# Reading the interface of a minibinder for Enhancer of rudimentary homolog

The starting design is an 88-residue minibinder whose three helices lie against the strands of its target, Enhancer of rudimentary homolog from Chlorella desiccata. All structures and outcomes here come from computation, with nothing measured at the bench.

Target sequence: MAAKGGAQGAGNPPATNSHTIVLVQPTIDKYTRTFYDFGTLSEALAGICDLFENRLRELNRSSGLVELRYEVADLFRFVDSLPDLSMLILDPNSRQYKPFGKNFIKNQLFRHCQELRRE

Starting design: DEDDADALIQLLRRFRDLLRLAEEEGDGEAFRKLRKEFQELLDDIFDFLKKIDDDDDESAEEKFPQFLKEIQKRFLTRFKEVLEIIEQ

Co-folded model of the target and the binder:
């Protein structure tokens, strides 16, 4: 069996430095489609987390909660609940935006949340 | 041309900013036309991305850069039309 160390030993550099456009449809009404752009992938992932946290604050407004607590599974359910969500990530070599869907975004959000816990 | 990615994002940002300004001013005709053009732009992008996702066909993904160039050209034309209405 192949050793695990060879598959992921280098880490995954520089995609986090790429300008990223987030395209979101937050409700079933296509009129709600919009975009946000960020200087880096990490900032875009934080922006998606902010969208989720703002949604949680709205749902909990009557309870008066000050601190939000949630698990990664709750964030994934939020992403899956969106009628549409995509990223366009700038490839610095080709200088073209590359498109990515929900599965890629959820994988990146998982890594993003793990990195925050190490800090 | 020389930096199509920068031109695209600058155009998107300007359109969003103008939409916000038009909404604050309450300009019904310019706002409605601006909103319609912005909506059509977004819809075309969202629909193309859904085709890439649904088809599993790398041919669609390969066409995406040219699609964005075409979208940018159409949008620039429509944006200039909206600006003319606002400035009259």
């Amino acid at each position: 069996m192949a050793a695990k160390g060879g598959a992921q030993g280098a880490g995954n550099p520089p995609a986090t430095n790429s300008h990223t456009i987030v395209l979101v449809q937050p409700t079933i009404d296509k009129y709600t489609r919009t975009f946000y752009d960020f200087g880096t992938l990490s900032e875009a992932l934080a922006g998606i987390c902010d969208l989720f946290e703002n949604r949680l604050r709205e749902l909990n407004r009557s309870s008066g909660l000050v601190e939000l607590r949630y698990e990664v599974a709750d964030l994934f359910r939020f992403v899956d609940s969106l009628p549409d969500l995509s990223m366009l990530i700038l490839d610095p070599n080709s200088r073209q935006y590359k498109p990515f869907g929900k599965n890629f975004i959820k994988n990146q959000l998982f890594r993003h949340c793990q990195e925050l816990r190490r800090e | 041309d020389e930096d199509d990615a920068d031109a695209l994002i600058q155009l998107l940002r300007r359109f969003r900013d103008l939409l916000r300004l038009a909404e604050e001013e309450g300009d019904g005709e310019a706002f409605r036309k601006l909103r319609k053009e912005f909506q059509e732009l977004l819809d075309d992008i969202f629909d193309f991305l859904k085709k890439i996702d649904d088809d599993d066909d790398e041919s669609a993904e390969e066409k995406f850069p040219q699609f964005l160039k075409e979208i940018q050209k159409r949008f620039l034309t429509r944006f200039k039309e909206v600006l003319e209405i606002i400035e009259q």

On helix 1, A5 and L8 rest on target Y97, I9 meets target H19, I21 and D37, and R13 and R16 form salt bridges to that same aspartate. Helix 2 lays F38, L42, F46 and L49 across the strands, while D43 and D47 pair with target R33. Helix 3 sets F64 against target L88 and P99.

## Helix 2 and its surroundings

Trial 1. Binder F38 rests on target F35, and I45 grazes target L23. What do F38S and I45K do?

Prediction: The design ranks far lower, with no reliable placement on the target. Removing an aromatic ring and putting a charge beside a leucine probably spoil a hydrophobic surface, though either mutation could dominate.

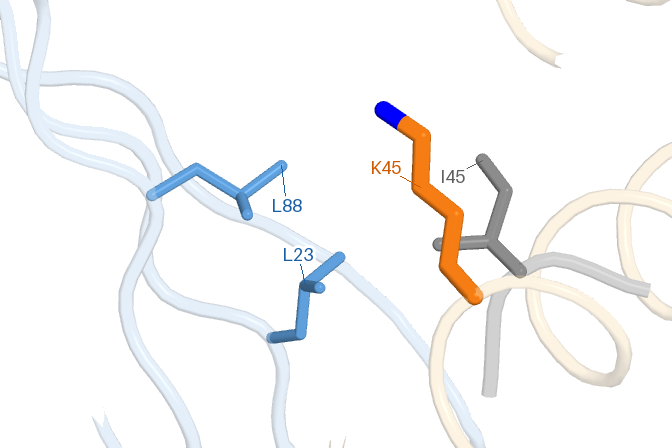
I45K beside target L23 and L88, with the old side chain gray, the new one orange and target residues blue. Throughout, dashed lines are the polar contacts of just the one model drawn; a bond that most other predictions lack is treated as absent in the text.

Trial 2. Binder I9 touches target H19, I21 and D37; F38 touches target F35; L42, target T34; and F46, target L23, V24, R33 and D84. What follows from I9N, F38I, L42W and F46Y?

Prediction: The modelled interaction gets much weaker, and the bound arrangement is uncertain. Several packing residues change together, so the cause cannot be assigned.

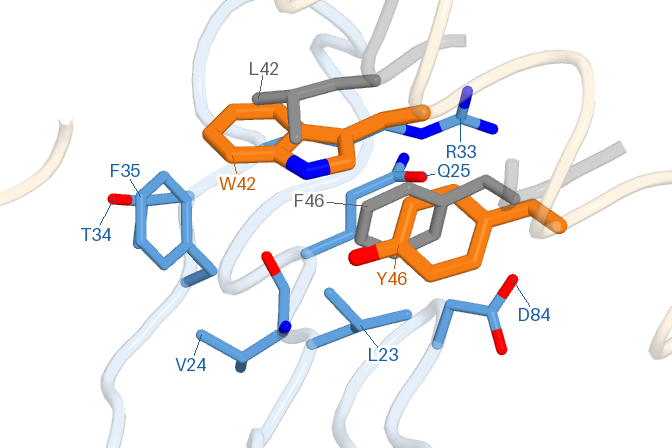
L42W and F46Y with target L23, R33, T34 and D84.

Trial 3. Binder L12 lies against target F35, and L42 against target T34. How do L12V and L42Q fare?

Prediction: Predicted affinity is essentially unchanged, and the start remains the running best. V12 meets target I21, D37 and Y97, while Q42 hydrogen-bonds to the backbone of target R33. Binder F15 and L49 gain packing as A5 and I9 lose some, so the changes may cancel.

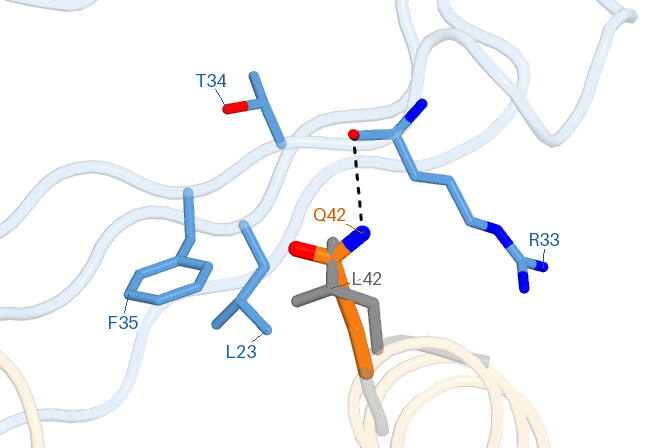
L42Q among target L23, R33, T34 and F35.

Trial 4. Binder Q39 hydrogen-bonds to the backbone of target K30 and leans on target Y31, while D57 has no lasting target contact. What comes of Q39I and D57S?

Prediction: Predicted affinity is higher, and both mutations enter the running best. I39 gives up the hydrogen bond but stays against target Y31, and S57 remains off the interface. A hydrophobic side chain plausibly suits the tyrosine ring better, although Q39I is not tested alone.

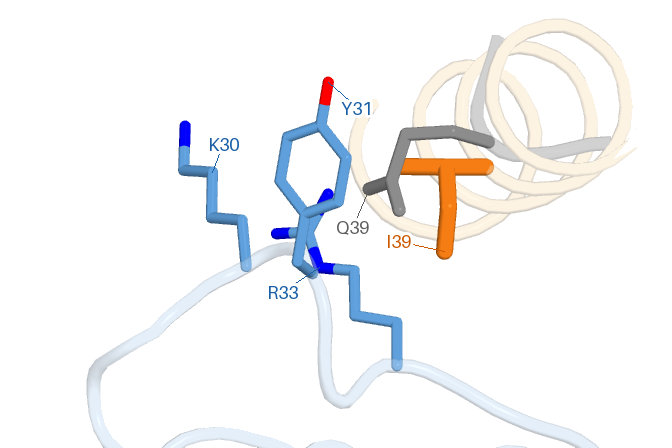
Q39I beside target K30, Y31 and R33.

Trial 5. Binder I45 only brushes target L23, and loop residue D53 has no regular partner on the target. What about I45V and D53A?

Prediction: The predicted effect is strongly negative. V45 still brushes target L23 and A53 stays clear, so the contacts do not explain the drop.

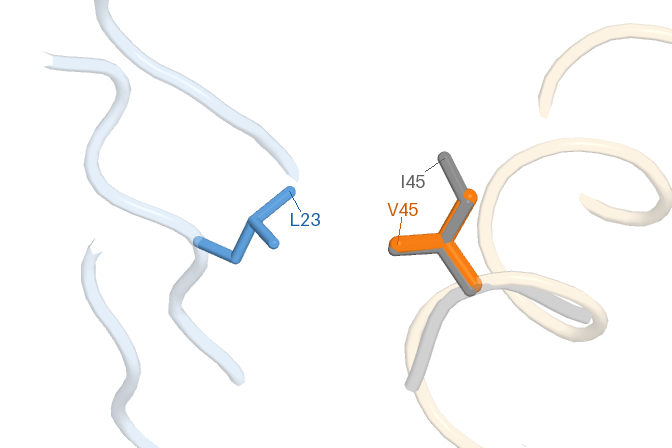
I45V next to target L23.

Trial 6. Binder D3 and K50 form salt bridges with target R95 and D84, respectively. R35 hydrogen-bonds to the backbone of target Y31, and D53 is off the interface. What do D3T, R35F, K50R and D53A bring?

Prediction: The modelled interaction gets stronger, and all four mutations join the running best. T3 rests on target R95, and binder F35 on target Y31. R50 keeps the bridge to target D84 and adds a hydrogen bond to the backbone of target P83, despite the like charge of target R33 nearby. Aromatic packing and arginine's extra hydrogen-bond donors may both help, but neither is isolated. The presence of A53 here suggests that I45V was the trouble in trial 5.

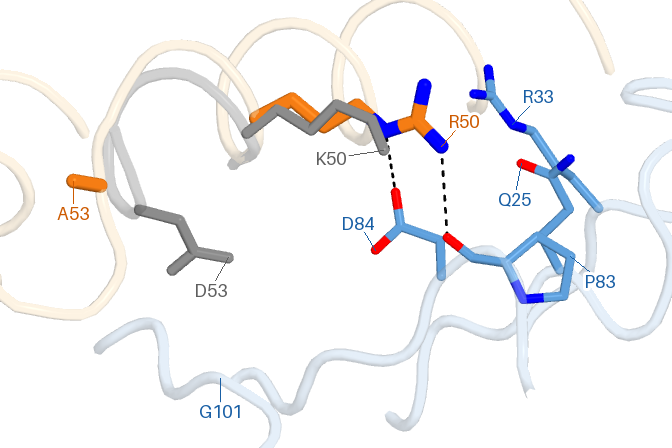
K50R and D53A with target R33, P83 and D84.

## Helix 1's arginine and the patch around target P99

Trial 7. Binder R16 lies on target F35 and pairs with target D37, while P65 touches target Q96. How do R16K and P65R compare with the running best?

Prediction: The pair ranks lower. K16 stays on target F35 and hydrogen-bonds to its backbone, but the salt bridge is gone. R65 still meets target Q96, and binder F64 loses target Y97. Lysine may be less able than arginine to span both ring and aspartate.

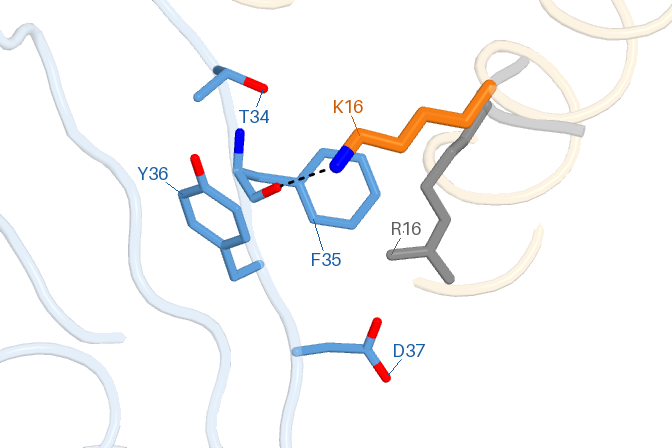
R16K beside target F35 and D37.

Trial 8. Binder R16 engages target F35 and D37, and loop residue I52 has no steady hold on the target. What if R16K comes with I52Y?

Prediction: This combination is expected to reduce affinity. Y52 reaches target P99 and I45 settles on target L23, but K16 again lacks the salt bridge. Binder D47 also loses target R33, and R50 loses target P83. The recurring loss at target D37 suggests that positive charge alone is insufficient at position 16.

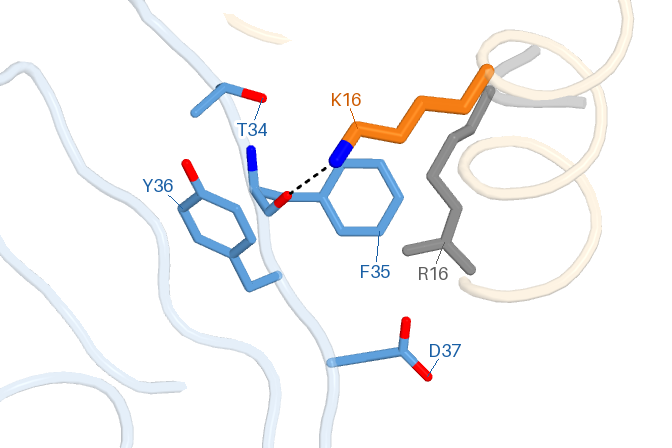
R16K with target T34, F35, Y36 and D37.

Trial 9. Binder F46 sits among target L23, V24, R33 and D84. E61 skims target K98, while D54 and A60 are off the interface. Where do F46Y, D54Q, A60N and E61D lead?

Prediction: The design ranks far lower, and no dependable complex emerges. As in trial 2, F46Y is present, so its hydroxyl may fit poorly in this site. Accompanying mutations cloud both cases.

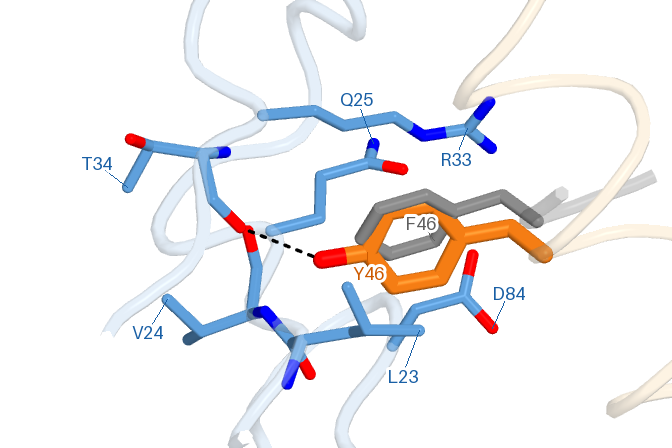
F46Y among target L23, V24, R33 and D84.

Trial 10. Binder L49 presses against target L88 and P99, while I52 makes no lasting contact. What happens with L49A and I52Y?

Prediction: Predicted affinity is lower. A49 and Y52 make only glancing contacts, and binder F64, D47 and R50 lose their links to target L88, R33 and P83, respectively. New packing by binder L42, I45 and F48 does not compensate. Alanine is probably too short to fill the leucine's space.

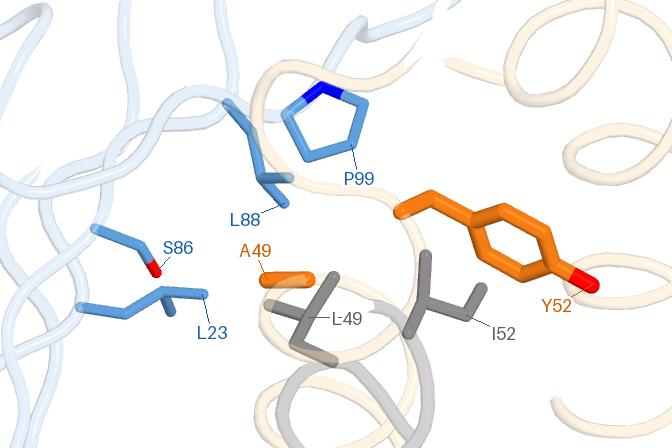
L49A and I52Y with target L23, S86, L88 and P99.

## The flanking contacts of helices 1 and 3

Trial 11. Binder R16 engages target F35 and D37, and I39 touches target Y31. E61 grazes target K98, and F64 covers target L88, Y97 and P99. What do R16N, I39D, E61I and F64W do together?

Prediction: The modelled interaction gets much weaker. N16 holds target D37 by a hydrogen bond in place of the salt bridge, and D39 and I61 make no steady contact. W64 keeps target L88 and P99 and hydrogen-bonds to the backbone of target Y97. Losing the charge pair and the packing at position 39 are likely contributors.

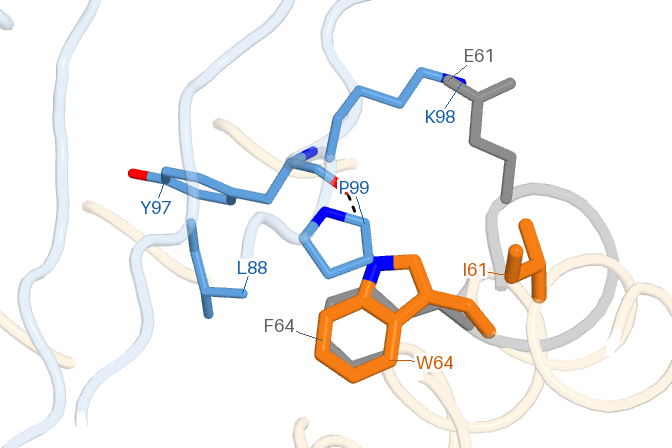
F64W and E61I near target L88, Y97, K98 and P99.

Trial 12. Binder F35 rests on target Y31, with R16, E61 and F64 placed as in the previous question. How about R16I, F35W, E61K and F64I?

Prediction: The predicted effect is strongly negative, and the placement is too uncertain to read contacts from. Isoleucine cannot form a salt bridge to target D37, but the altered aromatics could matter as well.

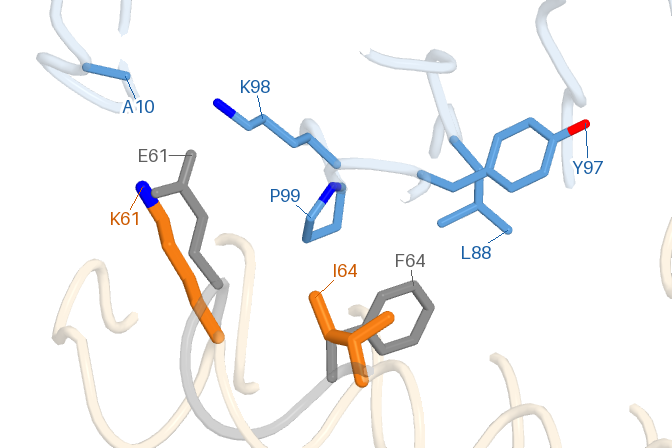
F64I and E61K near target L88, Y97, K98 and P99.

Trial 13. Binder T3 touches target R95, and R16 spans target F35 and D37. What results from T3S and R16M?

Prediction: Predicted affinity is much lower. M16 preserves packing on target F35 without the salt bridge, and S3 lets go of the target. Every replacement of R16 so far accompanies a drop, which points to the arginine's pairing with target D37, though it never changes alone.

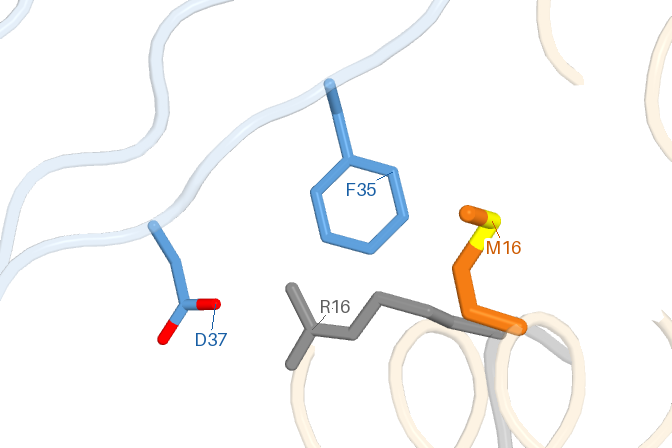
R16M beside target F35 and D37.

## The ends and middle of helix 2's binding face

Trial 14. Binder I39 lies on target Y31, and R50 links to target P83 and D84. A60 is off the interface, and E61 brushes target K98. What follows from I39Y, R50K, A60S and E61Q?

Prediction: The set ranks far lower. Y39, K50 and Q61 only skim the target, while binder L42 loses target T34 and F64 loses target Y97. Tyrosine may be too bulky at position 39, and lysine may not reproduce arginine's hydrogen bonding at position 50.

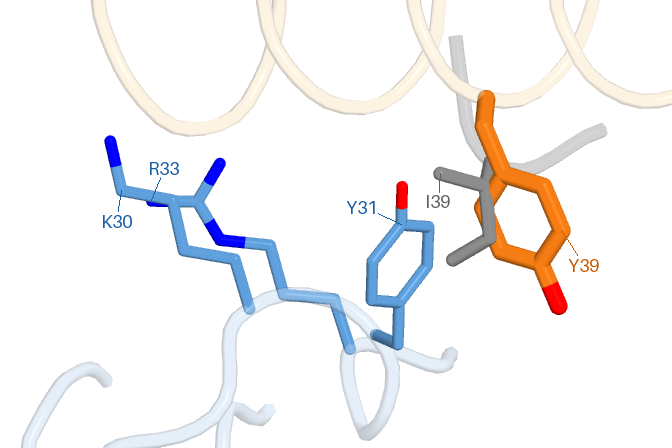
I39Y beside target K30, Y31 and R33.

Trial 15. Binder L49 meets target L88 and P99, while I86 has no regular target contact. What is the effect of L49A with I86V?

Prediction: The modelled interaction gets weaker. A49 hardly reaches the target, and V86 stays clear. Binder F64, D47 and R50 lose the same contacts as in trial 10, despite new packing by I45 and A53. Seeing this with a different companion mutation strengthens the case that leucine's bulk matters.

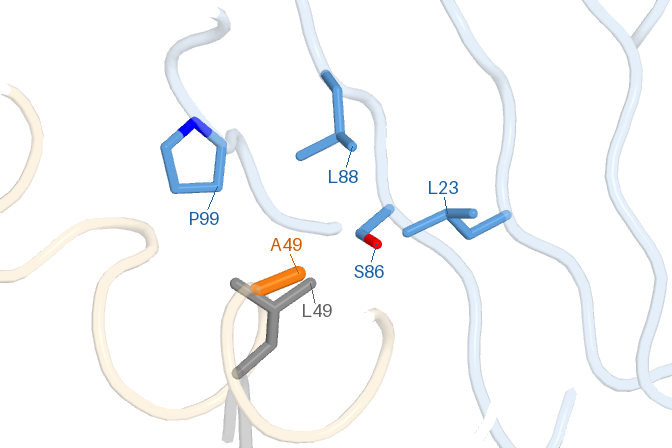
L49A among target L23, S86, L88 and P99.

Trial 16. Binder L42 rests on target R33 and T34, and F46 on target L23, V24, R33 and D84. How do L42Q and F46I fare?

Prediction: They are expected to reduce affinity sharply. Q42 touches target L23 and R33, but I46 retains only target D84. Binder D47 loses its salt bridge, and R50 its backbone hydrogen bond. Since L42Q was tolerated in trial 3, albeit in a different setting, the missing ring is the likelier cause.

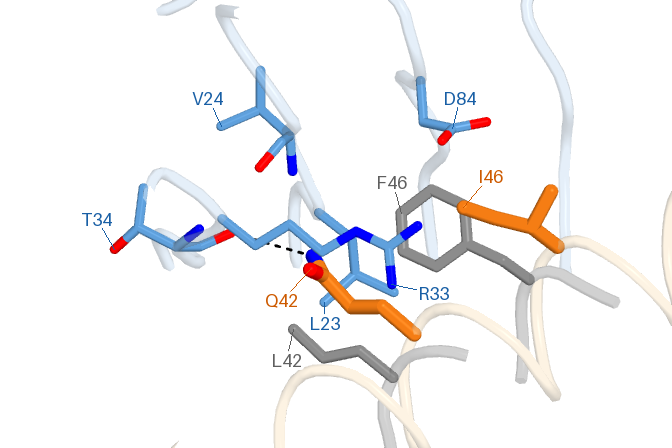
L42Q and F46I, with the old binder overlaid on the new pose, near target L23, V24, R33, T34 and D84.

Trial 17. Binder R13 bonds to target H19 and D37, and L42 touches target R33 and T34. R50 holds target P83 and D84, and E61 grazes target K98. What comes of R13S, L42F, R50K and E61D?

Prediction: Predicted affinity is far lower. F42 spreads onto target L23 and F35, and binder D43 gains a salt bridge to target K30. However, S13 disengages and K50 scarcely reaches target D84. The lost arginine contacts may outweigh the gains, or the larger ring may itself be a poor fit.

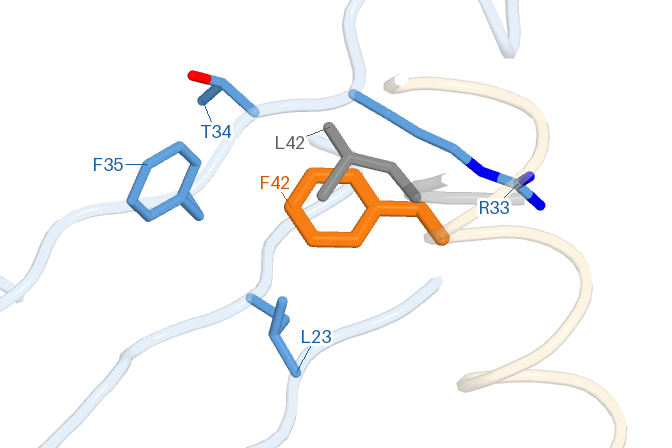
L42F among target L23, R33, T34 and F35.

Trial 18. Binder L42 lies on target R33 and T34, and E61 skims target K98 from helix 3. What if L42F comes with E61P?

Prediction: The predicted effect is strongly negative. F42 meets target L23, T34 and F35 but leaves target R33, P61 makes no steady contact, and binder R50 loses target P83. The ring may shift helix 2, or proline may disturb helix 3; this trial cannot separate them.

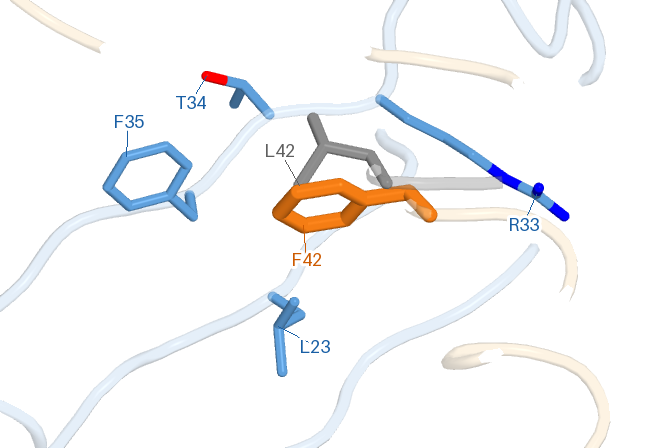
L42F with target L23, R33, T34 and F35.

## The whole interface

The overall best is the design from trial 6, which ranks far higher than the start and has a confidently predicted interface. It carries D3T, R35F, Q39I, K50R, D53A and D57S.

Final design: DETDADALIQLLRRFRDLLRLAEEEGDGEAFRKLFKEFIELLDDIFDFLRKIADDDSESAEEKFPQFLKEIQKRFLTRFKEVLEIIEQ

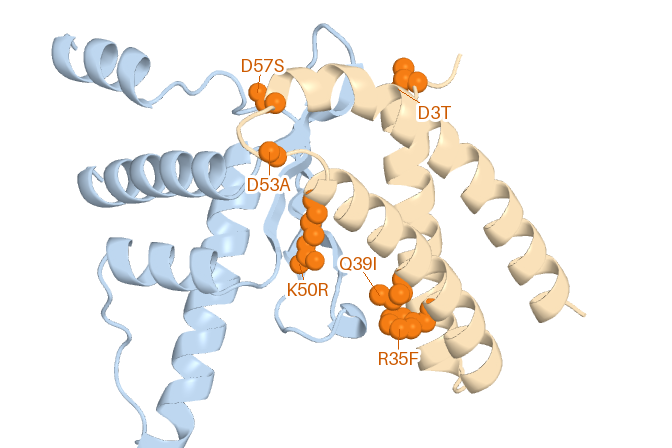
The final complex, with the target pale blue, the binder pale orange and side chains that differ from the start as orange spheres.

What does this target want from a binder? The predictions favor a closely fitted hydrophobic center: phenylalanine at binder position 46 against target L23 and V24, leucine at 49 and phenylalanine at 64 over target L88 and P99, and phenylalanine at 38 on target F35. They also favor nonpolar partners for target Y31, supplied by binder F35 and I39.

Around that center, they favor arginines facing the target's aspartates, with binder R13 and R16 at target D37 and binder R50 at target D84 and the P83 backbone. Binder D43 and D47 complement target R33, although no trial mutates them.

The predictions disfavor replacing binder R16, even with lysine, shrinking L49, altering F46 or I45, and placing large rings at position 42 or aspartate or tyrosine at 39. Because every trial combines mutations, these preferences are inferences, firmest where the same pattern recurs, as at binder positions 16, 46 and 49.